# Reading the interface of a minibinder against a head decoration protein

The starting design is an 81-residue minibinder that rests its second and third helices against a head decoration protein from Hyphomicrobiales. Everything said here about structures and binding comes from computed predictions rather than measurements.

Target sequence, possibly one domain of the protein: MTALNEARHTAEFIISEDDGHISRESLPAGGTLKAGEVVKITSNALVSYNGTGTVVGVAINAAEDGDLVAYVARLAEVNGNMLTSTEATDGLLDAGALAGLATLHIIVR

Starting binder: QELFEYFIENIMRPILRPYFIDFLKEFYKEKGLPFYYDESAEENFDEFMRAFRWLMQIPGMSIEKAKNEALKIMRIILEKQ

In silico complex, binder last:
């Protein structure tokens, strides 16, 4: 039952991406993050997108404040049903999150 | 599709190589640094071509837009070095 207790598995939301060097980046978390969370940068750290600021990608791993977080930053296709953010309503991302991901060439399916 | 791979590797790669080399020269000139065409520059070109290839798979994407967007991505990557 070990792996089944995770809220979301690392990278589960990724359908396809460039093969390793340019689609992902890493930054420390500025708070608690879930895998699949739409993120922005505040004070050089990743925080959940809250409808304001600039979307920079989607967190790949869950993290606590200060932990290193890998995120999809560009050139990927992702499962929208597995994404979340502070502004998500009824499991649906807000328009700002979707527009931000499209600008990064992250295709939400 | 075999035709798409031929297009990327045999048509676009040779065409885009001199444009990317010129982009690198301008990038290093802006930084006040010497530019040497070496293995690192070839690795950057391969990364550029992977971004270009990925973008070309988006329906309606033009060659010019894919080139320009791939160059923007490469500038972000190079700035972080």
């Amino acid at each position: 039952m070990t792996a089944l207790n995770e809220a979301r598995h690392t990278a589960e939301f990724i359908i396809s991406e460039d093969d390793g060097h340019i689609s992902r980046e890493s930054l420390p978390a500025g708070g608690t993050l879930k895998a699949g969370e739409v993120v922005k940068i505040t004070s050089n750290a990743l925080v959940s997108y809250n409808g304001t600021g600039t979307v920079v990608g989607v967190a790949i791993n869950a993290a606590e404040d200060g932990d290193l977080v890998a995120y999809v930053a560009r050139l990927a296709e992702v499962n929208g049903n597995m994404l979340t953010s502070t502004e998500a309503t009824d499991g649906l991302l807000d328009a700002g999150a979707l527009a931000g991901l499209a600008t990064l060439h992250i295709i939400v399916r | 599709q075999e035709l798409f791979e031929y297009f990327i590797e045999n048509i676009m790669r040779p065409i885009l190589r001199p444009y990317f080399i010129d982009f690198l020269k301008e990038f290093y000139k802006e930084k006040g640094l010497p530019f040497y065409y070496d293995e690192s520059a070839e690795e950057n070109f391969d990364e550029f071509m992977r971004a270009f290839r990925w973008l070309m798979q988006i329906p309606g994407m033009s060659i010019e837009k894919a080139k320009n967007e791939a160059l923007k991505i490469m500038r972000i990557i190079l700035e972080k070095q």

On binder helix 2, E47 lies against target H21 and I22, R50 forms a salt bridge with target D19, and W54 and L55 meet the surface around target L75. On helix 3, E69 hydrogen-bonds to target H105, I73 touches target R74 and L75, I77 meets target I22, and K80 pairs with target E25.

Each trial makes one mutation in the parent sequence, meaning the best binder so far.

## The surface around target L75 and H105

Problem: Binder A51, on helix 2, only grazes target I22 and L75. Can you tell whether A51W improves affinity?

Solution: No, predicted affinity drops, and the variant has no reliable placement. Tryptophan is probably too bulky for this space.

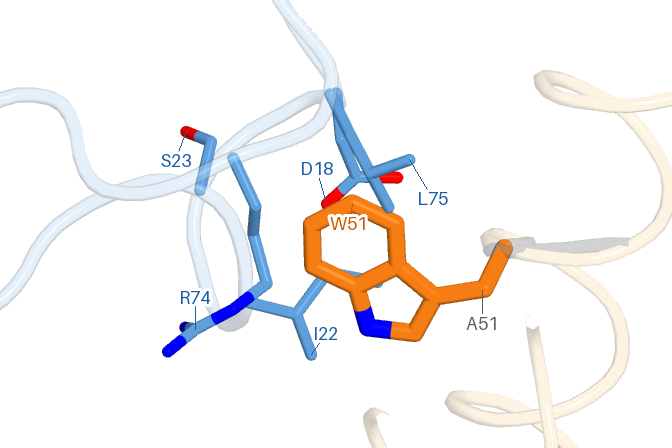
A51W laid onto the parent's pose, with the old side chain gray, the new one orange and target residues, including I22 and L75, blue. Each close-up shows one of several predicted models, with close polar atoms joined by dashes; the text goes by what most predictions agree on, which may be fewer bonds.

Problem: Binder W54, on helix 2, rests on target L75, A76 and I107. Does the W54E variant hold the target more tightly?

Solution: Seemingly not; its predicted grip loosens greatly, and no convincing arrangement emerges. A charged carboxylate likely suits this nonpolar patch poorly.

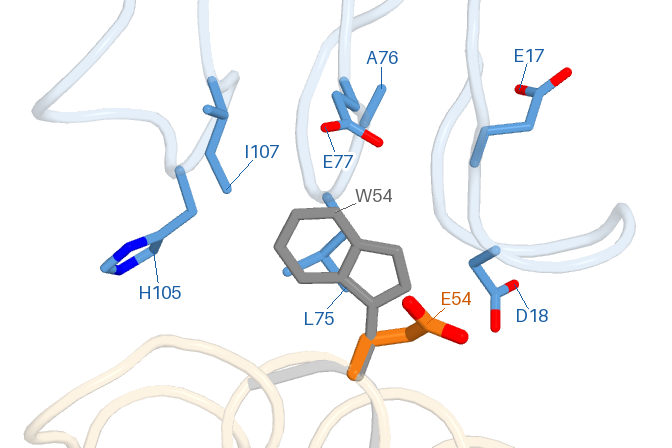
W54E laid onto the parent's pose, near target L75, A76 and I107.

Problem: W54S puts a small, polar serine in place of the same ring over target L75, A76 and I107. Would it disrupt binding?

Solution: Yes, modelled binding is severely disrupted, leaving the binder's position uncertain. Serine is neutral, so unwanted charge cannot be the only difficulty at this position.

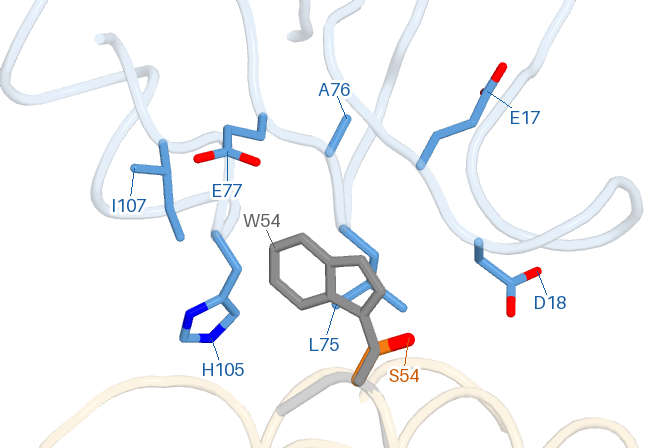
W54S overlaid on the parent's pose, beside target L75, A76 and I107.

Problem: W54V keeps a hydrophobic residue where tryptophan meets that patch. Is it correct to say that this variant outperforms the parent sequence?

Solution: Incorrect; it is predicted to underperform by a wide margin, with no dependable docking. Together, these replacements suggest that the patch needs tryptophan's broad surface as well as its hydrophobicity.

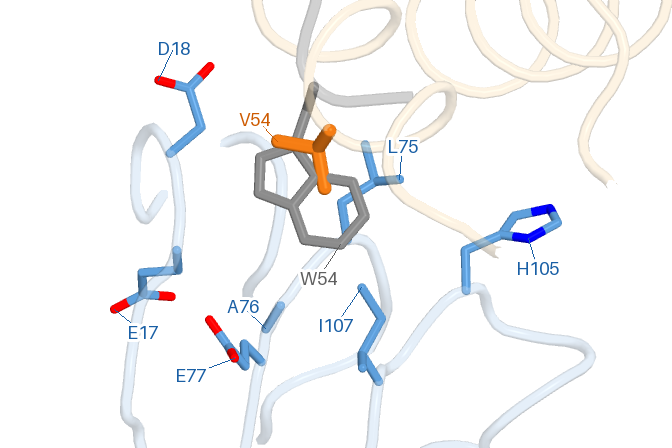
W54V with target L75, A76 and I107.

Problem: Binder I73, on helix 3, leans on target R74 and L75. What happens to binding with I73W?

Solution: Predicted binding gets much weaker, and the complex takes no trustworthy shape. A site that accommodates isoleucine may lack room for a rigid double ring.

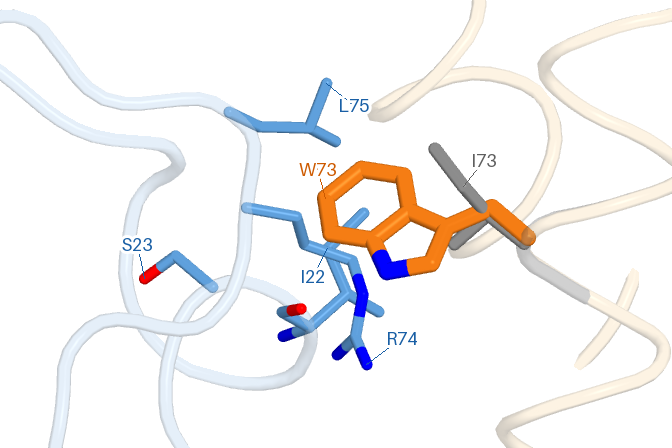
I73W superimposed on the parent's pose, near target R74 and L75.

Problem: Binder L55, on helix 2, sits against target L75 and H105. Can you tell whether L55Q improves affinity?

Solution: No, computed affinity drops sharply, and the new contacts cannot be assigned with confidence. A polar amide probably makes a poor substitute for leucine beside target L75.

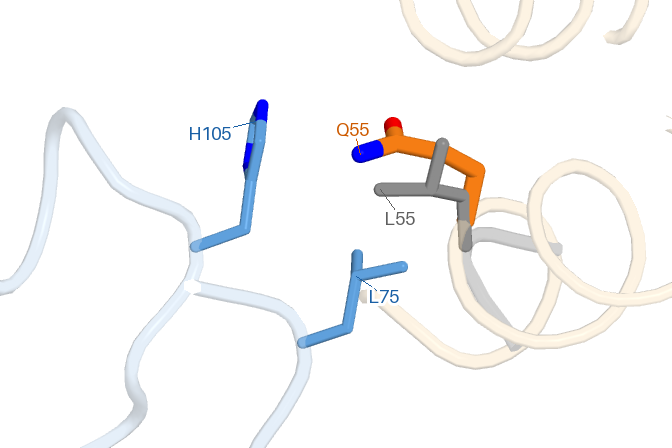
L55Q laid onto the parent's pose, with target L75 and H105.

Problem: Binder E69, on helix 3, lies against target H105 and hydrogen-bonds to it. Does the E69R variant hold on more tightly?

Solution: Seemingly not; its modelled grip is far looser, with no clear placement. Arginine is longer, oppositely charged and unable to accept a hydrogen bond as glutamate does, any of which could matter.

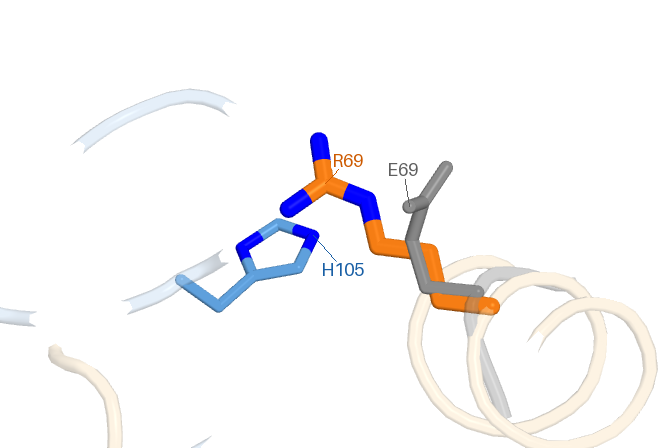
E69R beside target H105.

Problem: Binder I58, in a loop, brushes target H105 and I107. Would I58V disrupt binding?

Solution: No, predicted binding looks undisturbed. Valine still skims target I107, suggesting that the missing methyl group contributes little. With nothing gained, the parent sequence keeps I58.

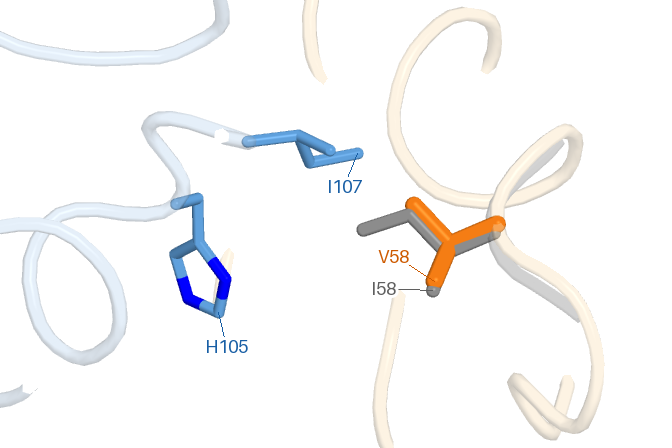
I58V with target H105 and I107.

Problem: E69N replaces the glutamate bonded to target H105 with a shorter, neutral amide. Is it correct to say that this variant outperforms the parent sequence?

Solution: Incorrect; it underperforms in the prediction, and its docking is uncertain. The loss is smaller than with arginine, perhaps because asparagine sacrifices reach and negative charge without adding a positive one. The starting design remains the parent sequence.

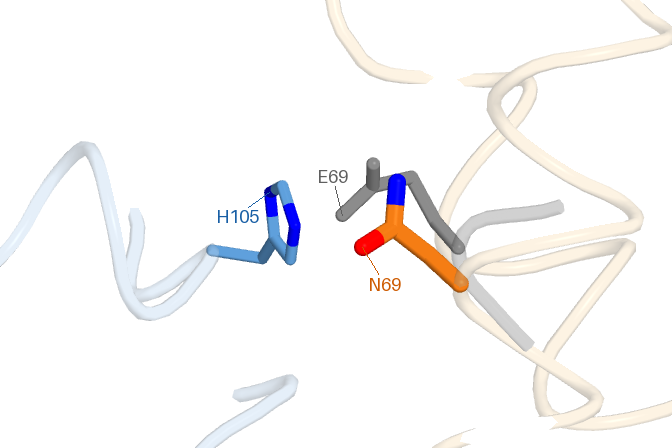
E69N beside target H105.

## The region around target D19, H21 and E25

Problem: Binder E47, on helix 2, lies against H21 and I22 in a target helix. What happens to binding with E47D?

Solution: Predicted binding improves. Aspartate hydrogen-bonds to target H21 while staying against I22, so the shorter chain seems to position the same charge more favorably. E47D is carried forward.

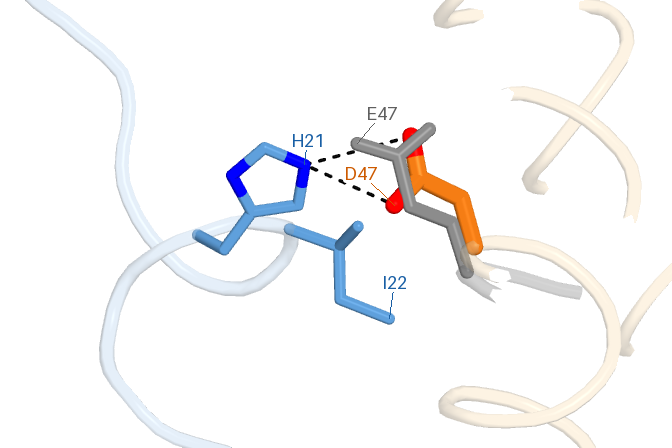
E47D with target H21 and I22.

Problem: Binder D47 now bonds to target H21 and touches I22. Can you tell whether D47A improves affinity?

Solution: No, expected affinity drops. Alanine hardly reaches target I22 and loses the hydrogen bond, although binder W54 gains contact with target E17. This supports a role for the carboxylate, and D47 stays.

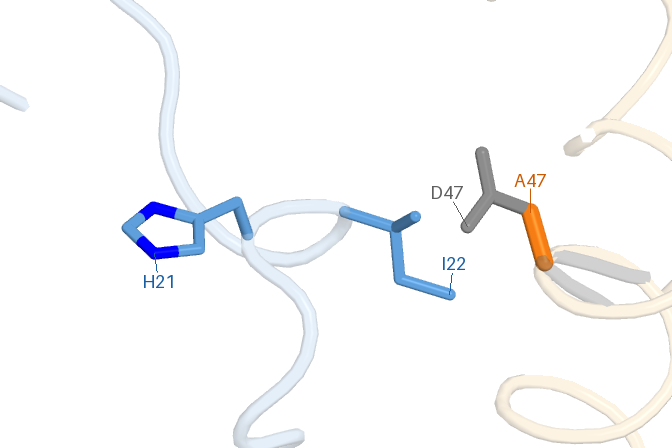
D47A with target H21 and I22.

Problem: In the current parent sequence, R50 on helix 2 makes only glancing contact with target D18, D19, H21 and I22. Does the R50K variant hold on more tightly?

Solution: Seemingly yes, by prediction. Lysine settles against target D19 and I22 and forms a salt bridge with D19. Binder D47 also gains packing against target H21, and binder W54 against target D18. Lysine's compact charged tip may fit here better than arginine's broad one. R50K joins the parent sequence.

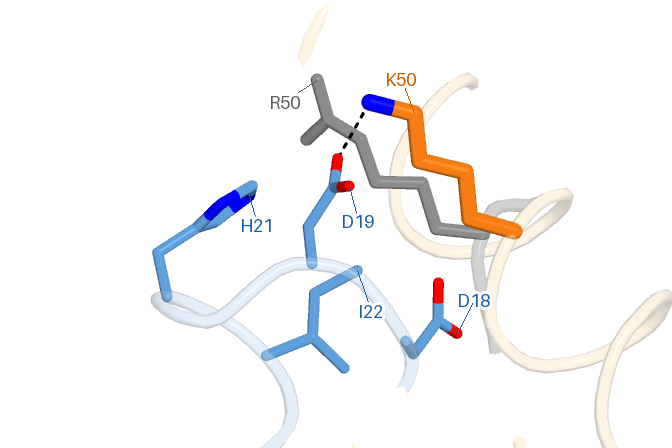
R50K among target D18, D19, H21 and I22.

Problem: Binder I76, on helix 3, lightly touches target E25 and R74. Would I76R disrupt binding?

Solution: No, modelled binding looks undisturbed. Arginine forms a salt bridge with target E25 but also approaches the positive target R74, so attraction and repulsion may cancel. The parent sequence keeps I76.

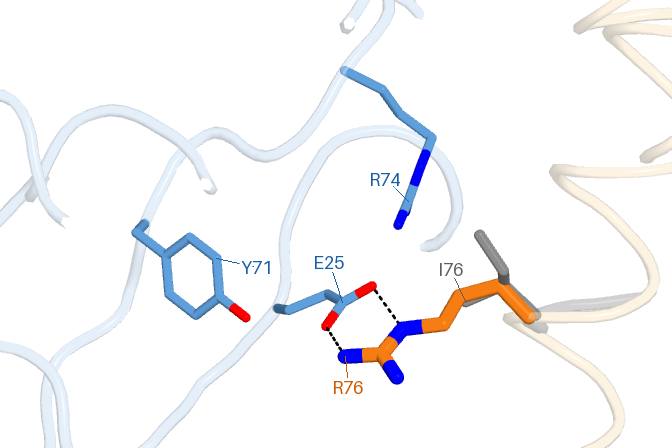
I76R with target E25, Y71 and R74.

## Side chains facing target L75 and I22

Problem: L55F places an aromatic ring where binder leucine meets target L75 and H105. Is it correct to say that this variant outperforms the parent sequence?

Solution: Incorrect; its predicted binding is far poorer. Phenylalanine touches the same residues, but binder E69 loses its packing against target H105. The larger ring may disturb that neighboring contact.

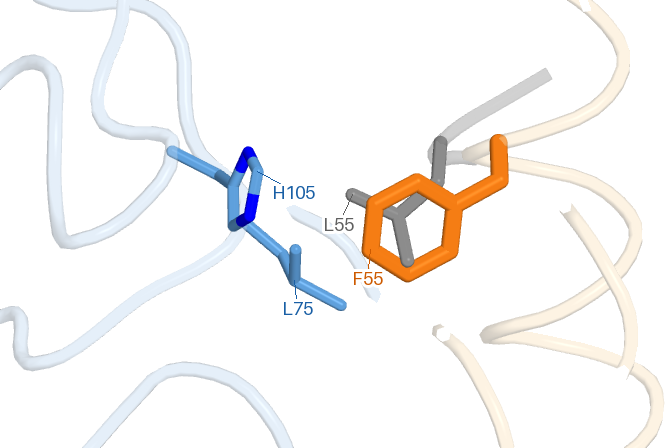
L55F with target L75 and H105.

Problem: Methionine offers a flexible, unbranched alternative to the same leucine beside target L75 and H105. What happens to binding with L55M?

Solution: Computed binding gets much weaker. Methionine keeps target H105 but loses L75. Binder K50 gains contact with target D18, while binder W54 trades target D18 for E17. Taken with glutamine and phenylalanine, this suggests that leucine's particular shape matters, and L55 stays.

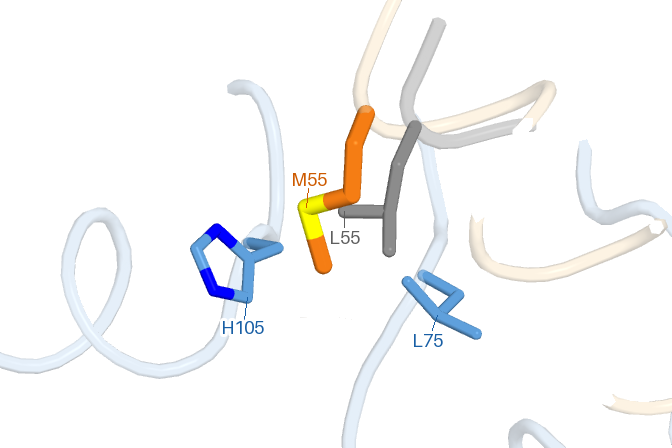
L55M with target L75 and H105.

Problem: Binder I77, on helix 3, rests on target I22. Can you tell whether I77F improves affinity?

Solution: No, predicted affinity falls steeply. Phenylalanine reaches target R74 as well as I22, but packing is lost between binder D47 and target H21, and between binder K80 and target E25. Making room for the ring probably displaces other parts of the interface.

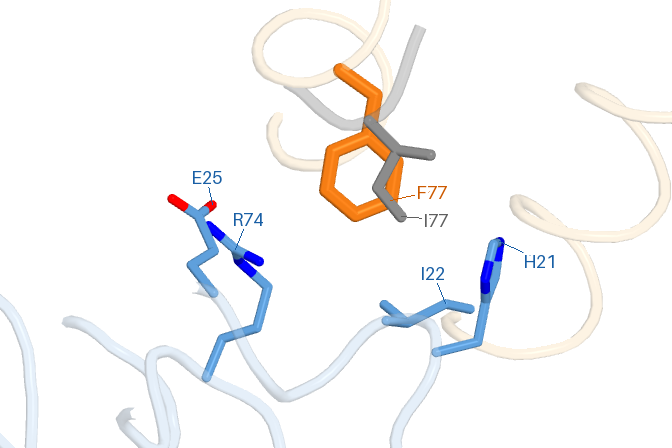
I77F among target H21, I22, E25 and R74.

Problem: I77L keeps the size of the side chain against target I22 but moves its branch point. Does this variant hold on more tightly?

Solution: Seemingly yes; its modelled grip tightens. Leucine also rests on target I22, so the contacts alone do not explain the gain. Its greater preference for helices may contribute. I77L enters the parent sequence.

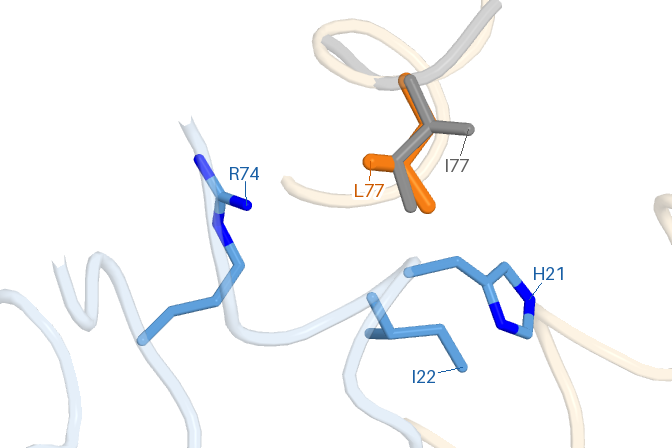
I77L with target H21, I22 and R74.

Problem: Binder K50 lies against target D19 and I22, pairing its charge with D19. Would K50F disrupt binding?

Solution: Yes, predicted binding is badly disrupted. Phenylalanine retains contact with target I22 alone. Nonpolar packing apparently cannot replace the salt bridge to the target's acidic loop, and K50 stays.

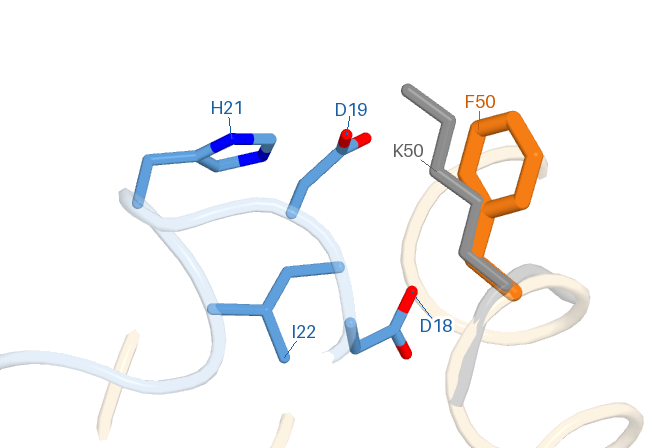
K50F among target D18, D19, H21 and I22.

Problem: Binder A51 now sits just within reach of target D18 and L75. Is it correct to say that A51G outperforms the parent sequence?

Solution: Incorrect; it is predicted to underperform, despite a backbone hydrogen bond to target D18. Glycine may loosen helix 2 or leave a small gap. The parent sequence keeps A51.

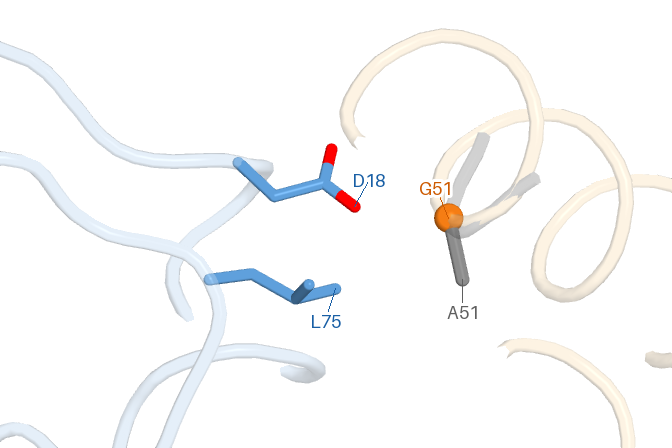
A51G with target D18 and L75.

## The whole interface

The best design carries E47D, R50K and I77L. It is predicted to bind far better than the starting design, and its interface is modelled with confidence.

Final binder: QELFEYFIENIMRPILRPYFIDFLKEFYKEKGLPFYYDESAEENFDDFMKAFRWLMQIPGMSIEKAKNEALKIMRILLEKQ

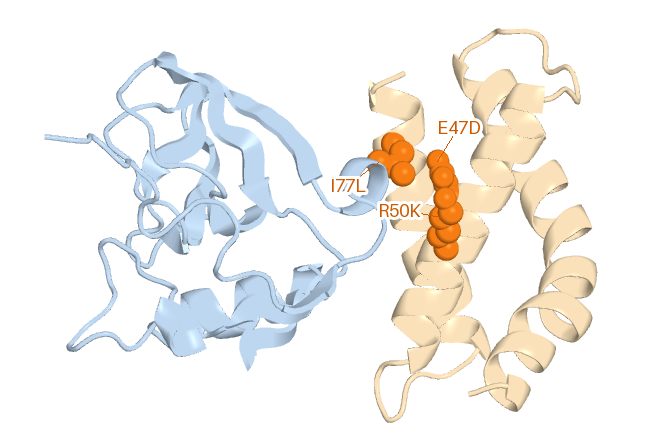
The final complex, with the target pale blue, the binder pale orange and the side chains from E47D, R50K and I77L as orange spheres.

The predictions favor a closely fitted hydrophobic center around target L75. Binder position 54 calls for tryptophan's broad ring, which covers target D18, L75, A76 and I107. Beside it, leucine at 55, isoleucine at 73 and a small alanine at 51 fare best among the residues tried. At 77, leucine is the preferred partner for target I22.

Around that center, the predictions favor polar side chains of suitable length: aspartate at 47 for target H21, lysine at 50 for target D19 and glutamate at 69 for target H105. Binder K80 touches target E25 but is untested, while positions 58 and 76 each tolerate the one mutation tried.

The changes to avoid, on these predictions, are shrinking W54, placing aromatic rings at 50, 51, 55, 73 or 77, using glutamine or methionine at 55 or glycine at 51, and giving up the charged partners at 47, 50 and 69.